# Reading a Binder Against a PqqD Family Protein

One glutamate stands out on the face of this target. It lies on a strand, carries a negative charge, and offers an obvious partner for a positively charged side chain. The target is a PqqD family protein from unclassified Zetaproteobacteria, and the binder is a minibinder of 91 residues. Every structure and every outcome below was computed, not measured, so whether any of these designs really binds is unknown.

Target sequence: MPLPEHPEKIANLSSEELEGLDEVIYVRPDTGASFSLNLTAAAVLDLCDGKRSRTDIAGIIAGGTGGGTDMTRVCDDVDTILKQFVDCGLIRAAD

Starting binder sequence: MVLSFEFKAEEKGGQLIFRATLVYEAEKDTIEVRKKMARALVVRWKKESKKVLAGRNFSPKFDVMPIDTEKKRVGGLIIFTLNAKAVPDEN

Co-folded model of the target and the binder:
Amino acid sequence: MPLPEHPEKIANLSSEELEGLDEVIYVRPDTGASFSLNLTAAAVLDLCDGKRSRTDIAGIIAGGTGGGTDMTRVCDDVDTILKQFVDCGLIRAAD
Amino acid sequence: MVLSFEFKAEEKGGQLIFRATLVYEAEKDTIEVRKKMARALVVRWKKESKKVLAGRNFSPKFDVMPIDTEKKRVGGLIIFTLNAKAVPDEN
């Protein structure tokens, strides 16, 4: 499944962070579809603004981890998360 | 209002499979109600799954857990179902 080069999250997602539980709830207001994301996935989703490339997103995630993580692994992790987003409709699929 | 919660965990194919179901009743199924009830489901799921995972080397397989929704026409009941899995840690 092809990933968009500049991922963009679905408009008007409603969210609530579950303080102390390391999950963030997202609800699509148009369908009522609900999702629980871990903190890493939530961070990736927040970066999906339609302007950042997948590599841009990975770079920001890697910078947040203090630089001890292999960039190749971070890119793979971000791509895995983005595939989940496409599969469940949190971002748009590639044309 | 939450009417019931059910949690099941089973081990299949070297993985742990979790299923949590929450039934609630609401006069209007607004986005705010959905968010509140999804929170209630996930809080309960986290509590129960932590008990199952305690002392075991398993991790969640994916970073996104979809919550399936079924609306019962009689009584204004809404059923949330969350399915998740954990796999053995590599380390």
């Amino acid at each position: 499944m092809p990933l968009p080069e500049h991922p963009e999250k679905i408009a008007n997602l409603s969210s609530e962070e579950l303080e102390g539980l390391d999950e963030v709830i997202y609800v699509r207001p148009d369908t009522g579809a609900s999702f629980s994301l871990n903190l890493t996935a939530a961070a990736v989703l927040d970066l999906c603004d339609g302007k950042r490339s997948r590599t841009d997103i990975a770079g920001i995630i890697a910078g947040g981890t203090g630089g001890g993580t292999d960039m190749t692994r971070v890119c793979d992790d971000v791509d895995t998360i983005l595939k989940q987003f496409v599969d469940c409709g949190l971002i748009r699929a590639a044309d | 209002m939450v009417l019931s919660f059910e949690f099941k965990a089973e081990e299949k194919g070297g993985q742990l499979i979790f299923r949590a179901t929450l039934v609630y009743e609401a006069e209007k199924d607004t986005i705010e109600v959905r968010k509140k009830m999804a929170r209630a489901l996930v809080v309960r799921w986290k509590k129960e799954s932590k008990k199952v995972l305690a002392g075991r080397n398993f991790s969640p397989k994916f970073d996104v857990m979809p919550i399936d929704t079924e609306k019962k026409r009689v009584g204004g009941l809404i059923i949330f179902t969350l399915n998740a899995k954990a796999v053995p840690d590599e380390n």

## The surface before any change

The glutamate is target Glu16, and binder Arg39 formed a salt bridge with it in the starting model. Along the same binder helix, helix 1, Lys46 paired with target Glu23, Lys35 hydrogen-bonded to target Ser14, and Ala38 and Val42 packed against target Ile25. A second binder segment, Asp63 to Ile67, ran alongside target residues Ser34 to Asn38, held partly by backbone hydrogen bonds. Each trial altered the best design so far, and its changes were kept only if the prediction improved.

## Helix 1 and the strand-pairing segment

Trial 1 combined Arg34 to Lys, on binder helix 1, with Ile67 to His, in the loop after strand 4. Predicted affinity for the target was lower than that of the best design so far, which was still the starting one. Arg34 had hydrogen-bonded to the backbone of target Gly32; Lys34 still touched Gly32, and also Val27, but lost that bond. His67 kept its backbone pairing with target Ser34 and added hydrogen bonds to Ser34 and Ser36. The lost Arg34 bond may have outweighed these gains, though the trial cannot separate the two changes. Neither was kept.

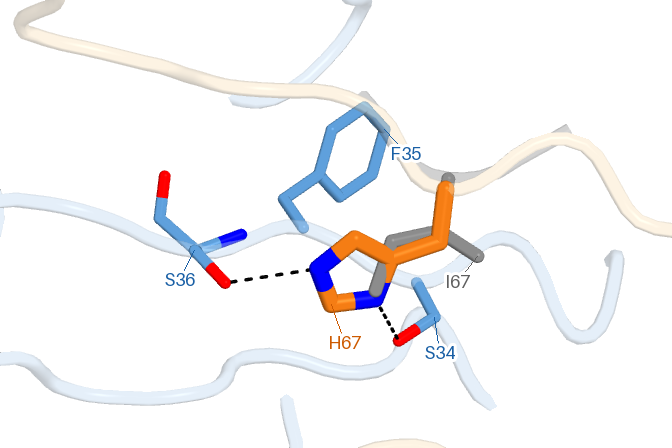
Binder Ile67 to His, with the old side chain in gray, the new one in orange, and target Ser34, Phe35 and Ser36 in blue. Dashes in these pictures mark polar contacts in a single prediction; the text counts only contacts that most of the models share.

Trial 2 combined Met65 to Glu, on binder strand 4, with Ile67 to Thr. Computationally, this binder bound far less favorably than the best design so far, and both changes were dropped. Met65 had paired with target Ser36 through the backbone and packed against it, while Ile67 had done the same with Ser34. The model of the variant was too uncertain for its new contacts to be read. Replacing greasy side chains with a charged and a polar one may have weakened the packing here.

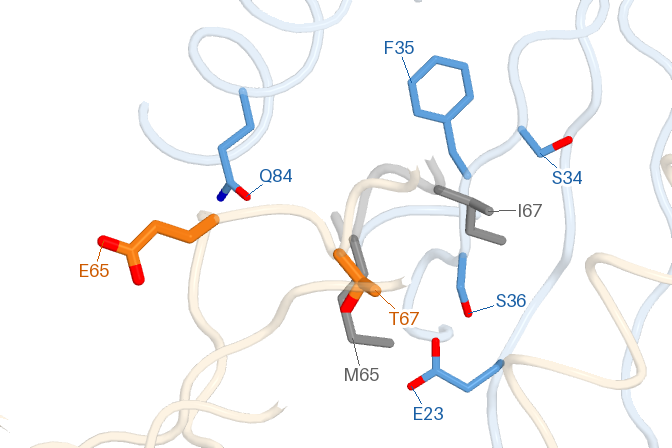
Binder Met65 to Glu and Ile67 to Thr, laid onto the earlier design's pose, near target Glu23, Ser34, Phe35, Ser36 and Gln84.

Trial 3 made three changes: Ile31 to Thr on helix 1, Thr69 to Ile on strand 5, and Gly76 to Asp in a loop. Interaction with the target was predicted to be disfavoured, and the best design so far stood. Thr31 kept its contact with target Val27 but lost the one with Pro29. Ile69, where Thr69 had no steady contact, now paired with Ser34 and packed on Ser34 and Phe35. Asp76 touched nothing. The whole pose shifted, and Asp63 lost its hydrogen bonds to target Asn38. That loss may explain the result, but no single change can be blamed.

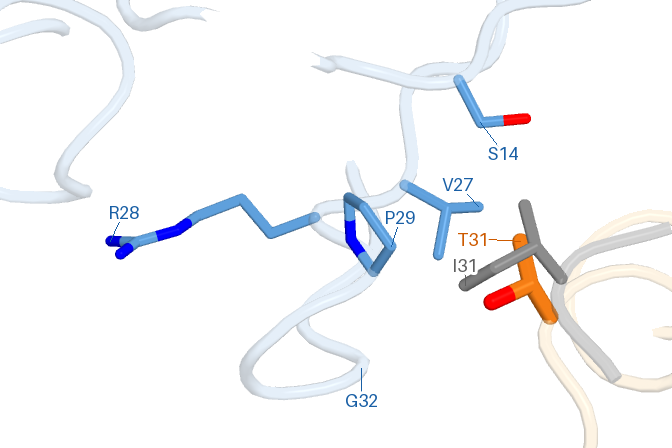
Binder Ile31 to Thr, near target Ser14, Val27, Arg28, Pro29 and Gly32.

## The Val27 and Pro29 patch

Trial 4 made one change, Ile31 to Val. In prediction it seemed to hurt badly, and it was not kept. Ile31 had packed on target Val27 and Pro29, but the variant's pose was not reliable enough to show what Val31 did. Valine is only slightly smaller and just as greasy, so the contacts do not explain so large a drop.

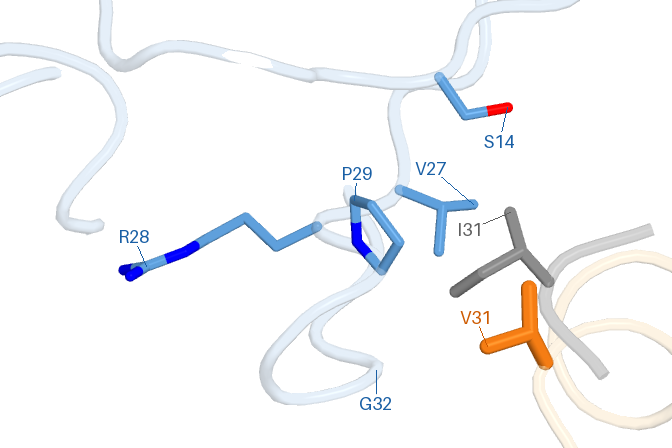
Binder Ile31 to Val, near target Ser14, Val27, Arg28, Pro29 and Gly32.

Trial 5 combined Ile31 to Val with Lys46 to Glu, near the other end of helix 1, and Phe62 to Leu, in the loop before strand 4. The variant was predicted to lose a great deal of affinity, and the best design so far was unchanged. Lys46 had formed a salt bridge with target Glu23 and a hydrogen bond to the backbone of Leu21. Glu46 would set negative charge near negative charge, which probably repels. Phe62 had no steady contact to lose. Again the pose was unreliable, and because Val31 had already done poorly alone, the share due to Glu46 is unknown.

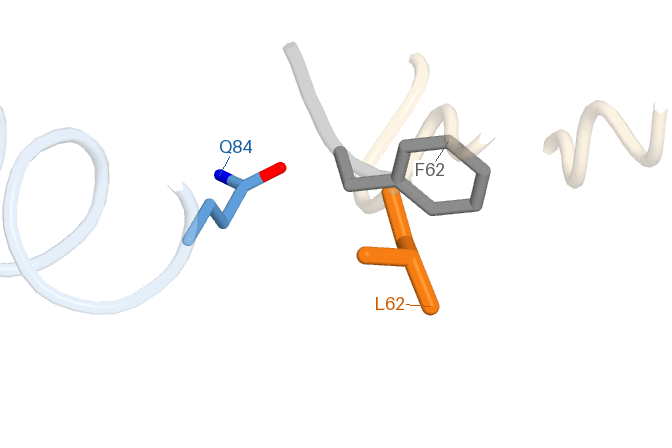
Binder Phe62 to Leu, laid onto the earlier design's pose, near target Gln84.

Trial 6 combined Ile31 to Thr with Phe62 to Asn. Following these changes, the binder was predicted to bind the target much more tightly, and both were carried forward. Thr31 again held target Val27 and gave up Pro29, while Asn62 made a slight contact with target Asn38. Polar side chains may suit these two positions better than greasy ones, which would also fit the poor showing of Val31. Thr31 had been part of a losing combination before, so the credit remains shared.

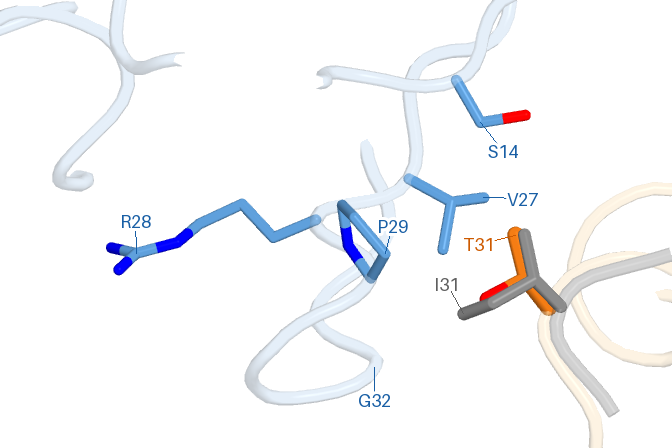
Binder Ile31 to Thr, near target Ser14, Val27, Arg28, Pro29 and Gly32.

## The Asn38 corner and binder strand 2

Trial 7 changed three neighbours: Asn62 to Arg, Asp63 to Pro and Val64 to Thr. Predicted affinity was far lower than that of the best design so far, and none was kept. Arg62 gained a salt bridge with target Glu23. Pro63 kept the backbone pairing with Asn38 but lost the side-chain hydrogen bond that Asp63 had made. Thr64 gained a hydrogen bond to target Gln84 and lost its packing on Phe85. The polar and greasy contacts lost at 63 and 64 may have mattered more than the new ones, though the changes came together.

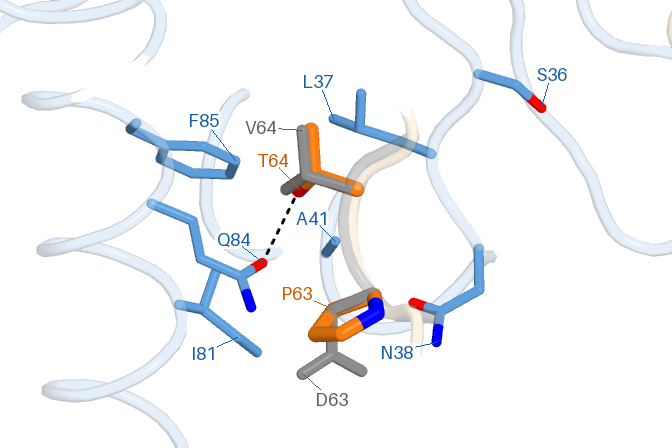
Binder Asp63 to Pro and Val64 to Thr, near target Ser36, Leu37, Asn38, Ala41, Ile81, Gln84 and Phe85.

Trial 8 made one change, Val23 to Lys, on binder strand 2. Computationally, the new binder bound favorably compared with the best design so far, and Lys23 was carried forward. Neither side chain had a steady contact with the target. The one new contact was a hydrogen bond from binder Lys35 to the backbone of target Ser15, and nothing shows how residue 23 would cause it.

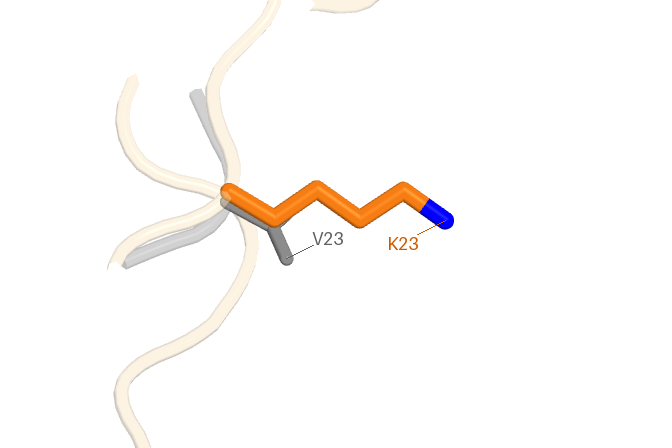
Binder Val23 to Lys, with no target residue close enough to be drawn.

## The middle of helix 1

Trial 9 combined Glu32 to Arg and Ala38 to Lys, both on helix 1, with Ile67 to Val. Interaction with the target was predicted to be strongly disfavoured, and nothing was kept. Glu32 had only grazed target Ser14, Ala38 had packed on Ile25, and Ile67 had paired with Ser34 and packed on Ser34 and Phe35. The variant's pose was unreliable. A long, charged Lys38 may fit poorly against greasy Ile25, but the trial does not isolate it.

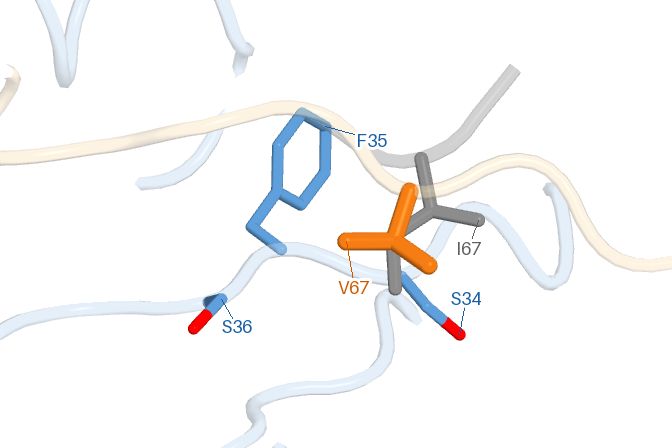
Binder Ile67 to Val, near target Ser34, Phe35 and Ser36.

Trial 10 changed three helix 1 residues: Glu32 to Tyr, Lys35 to Leu and Val42 to Thr. Together they seemed, in prediction, to hurt badly, and the best design so far stayed in place. Lys35 had hydrogen-bonded to Ser14 and to the backbone of Ser15, and had packed on Glu16 and Val27. Val42 had packed on Leu18, Glu23 and Ile25. No trustworthy new contacts could be read. Leucine's side chain cannot form hydrogen bonds, which may be part of the cost.

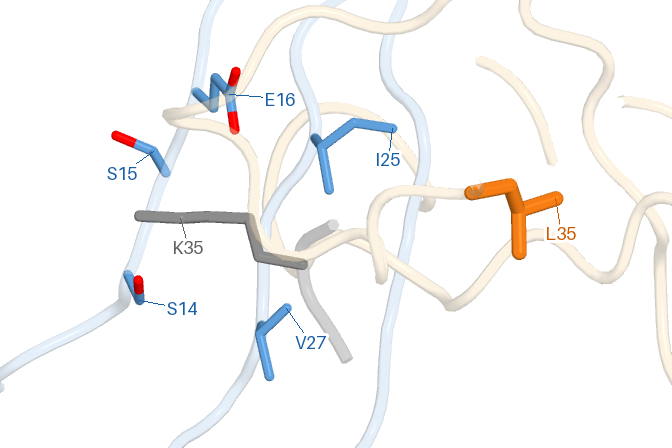
Binder Lys35 to Leu, laid onto the earlier design's pose, near target Ser14, Ser15, Glu16, Ile25 and Val27.

## Strand 6 and the Asn38 corner again

Trial 11 combined Leu77 to Asn with Asp89 to Asn, both on binder strand 6. The variant was predicted to keep the affinity of the best design so far, and the changes were not carried forward. Neither position had a steady contact with the target before or after, which fits the lack of effect.

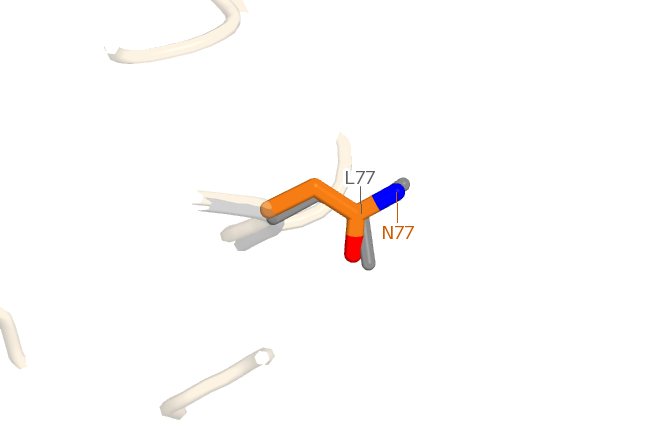
Binder Leu77 to Asn, with no target residue close enough to be drawn.

Trial 12 combined Ala38 to Leu with Asp63 to Tyr. Following these changes, the binder was predicted to bind the target much less tightly, and neither was kept. Leu38 still packed on Ile25. Tyr63 kept the backbone pairing with Asn38 and packed on Thr80 and Ile81, but Asp63's side-chain hydrogen bond was gone. Lys35 also lost its packing on Ser15 and Val27. Larger side chains at both positions may have disturbed the fit, though their effects cannot be told apart.

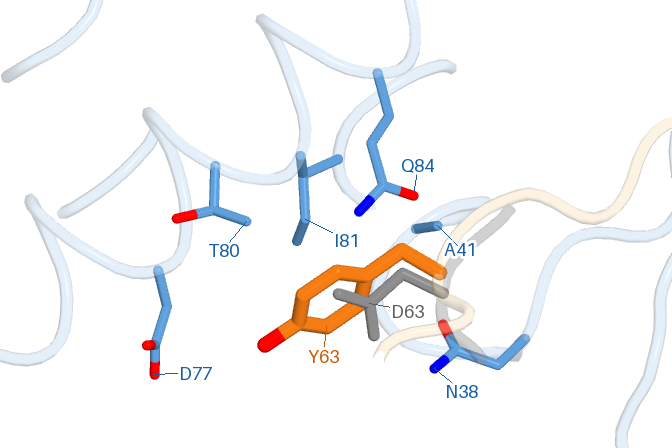
Binder Asp63 to Tyr, near target Asn38, Ala41, Asp77, Thr80, Ile81 and Gln84.

## The Glu23 end of helix 1

Trial 13 combined Val42 to Lys with Phe80 to Gln, on strand 6. Predicted affinity was far lower than that of the best design so far, and both changes were dropped. Lys42 gained a salt bridge with target Glu23 and a hydrogen bond to Ser36, but lost its packing on Ile25. Nearby, Val43 lost Leu21, and Lys46 lost its hydrogen bond to the Leu21 backbone. Gln80, like Phe80, only grazed Ser34. Greasy packing may be worth more at position 42 than a second positive charge beside Glu23.

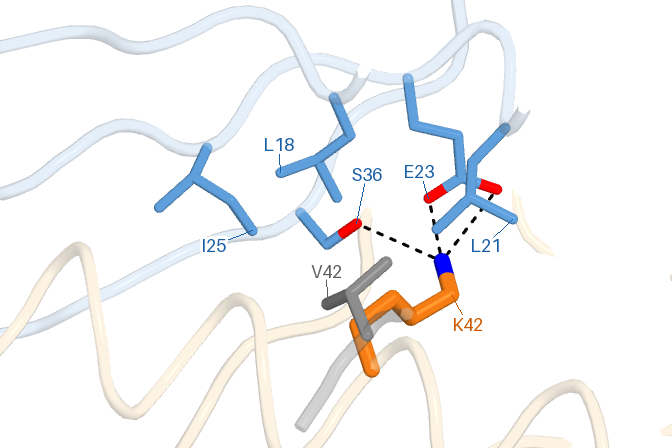
Binder Val42 to Lys, near target Leu18, Leu21, Glu23, Ile25 and Ser36.

## Strand 6, Arg34 and strand 2

Trial 14 made three changes on strand 6: Lys85 to Glu, Pro88 to Tyr and Asp89 to Asn. Computationally, this binder bound favorably compared with the best design so far, and all three were carried forward. None of these residues touched the target steadily. Elsewhere, Asp63 gained hydrogen bonds to target Gln84 and Val64 gained packing on Phe35, while Lys35 lost Glu16 and Lys46 lost its bond to the Leu21 backbone. How strand 6 would produce this is unclear, and the credit cannot be divided.

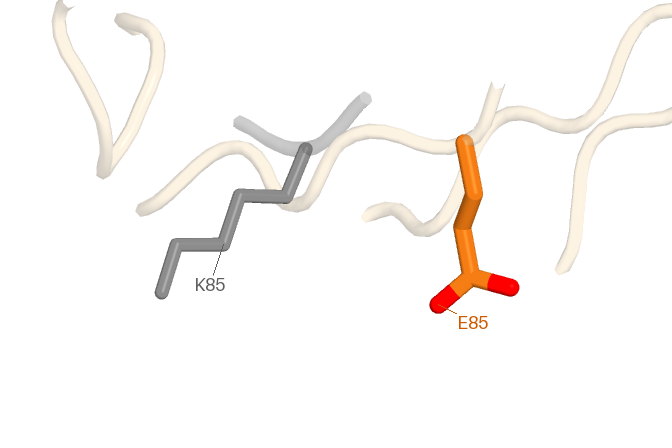
Binder Lys85 to Glu, with the old binder laid onto the new pose and no target residue close enough to be drawn.

Trial 15 made one change, Arg34 to Phe. Interaction with the target was predicted to be disfavoured, and Arg34 was retained. Phe34 packed on target Val27 and Ser34 but lost both the packing on Gly32 and the hydrogen bond to its backbone. Phenylalanine's side chain cannot replace that bond, a likely reason for the decline.

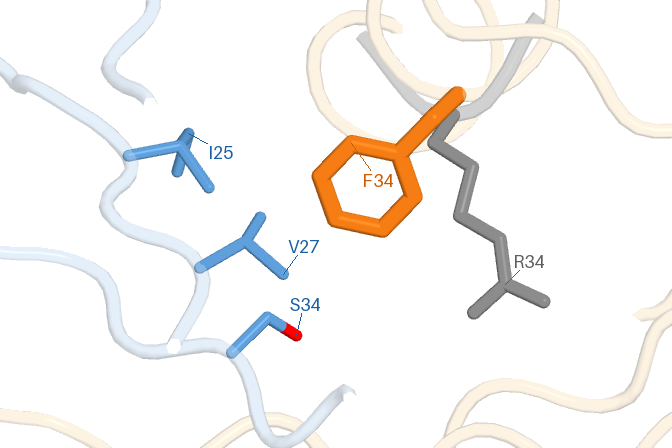
Binder Arg34 to Phe, with the old binder laid onto the new pose, near target Ile25, Val27 and Ser34.

Trial 16 combined Lys23 to Val, Glu70 to Lys on strand 5, and Tyr88 to Pro. In prediction the changes seemed to hurt badly, and none was kept. Two of them restored residues from the starting design. None of the three positions touched the target steadily before or after, so the contacts do not explain the result.

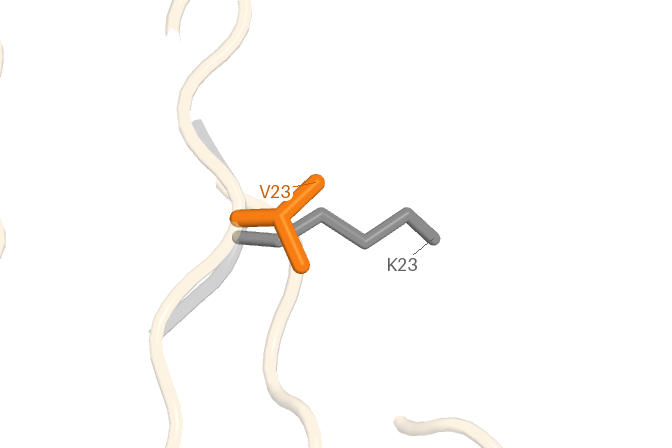
Binder Lys23 to Val, with no target residue close enough to be drawn.

## The best design

The best design overall was the one from trial 14, predicted to bind far better than the starting design. It carries Lys23, Thr31, Asn62, Glu85, Tyr88 and Asn89.

Final binder sequence: MVLSFEFKAEEKGGQLIFRATLKYEAEKDTTEVRKKMARALVVRWKKESKKVLAGRNFSPKNDVMPIDTEKKRVGGLIIFTLNAEAVYNEN

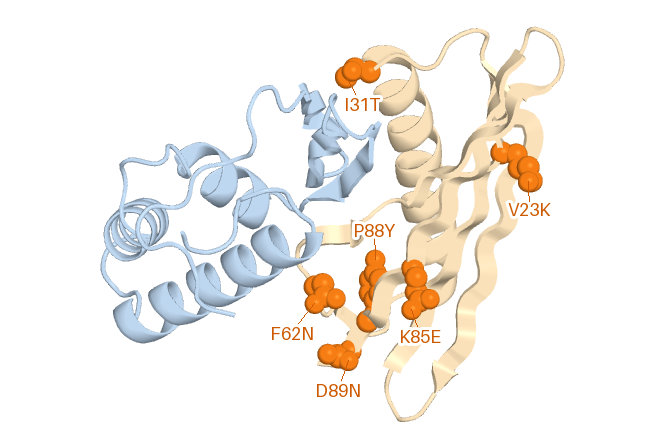
The whole final complex, with the target in pale blue, the binder in pale orange, and the side chains that differ from the start as orange spheres.

## What this target wants from a binder

The predictions favor a helix that matches charge with charge and grease with grease. Positive side chains belong opposite the target's acidic residues: Arg39 meets Glu16 and Lys46 meets Glu23, though Arg39 was never varied and Lys46 was changed only alongside others. Lys35 suits the polar Ser14 and Ser15. Arg34 has the clearest support, since both Lys and Phe lost its bond to Gly32, and Phe did worse on its own.

Between these charges, the predictions favor small, greasy residues: Ala38 against Ile25, and Val42 against Leu18 and Ile25. Larger or charged replacements at 38, and polar or charged ones at 42, appeared only in losing combinations. At 31, Thr is favored when paired with Asn62, while Val is best avoided.

Along the target strand, the predictions favor Asp63 for its side-chain bond to Asn38, and greasy Val64, Met65 and Ile67 beside the backbone pairing. Every replacement tried at these four positions lost, but always in company, so the individual costs remain uncertain. Away from the interface, Lys23 helped on its own for reasons the contacts do not show, a reminder that residues far from the target can still shift a prediction.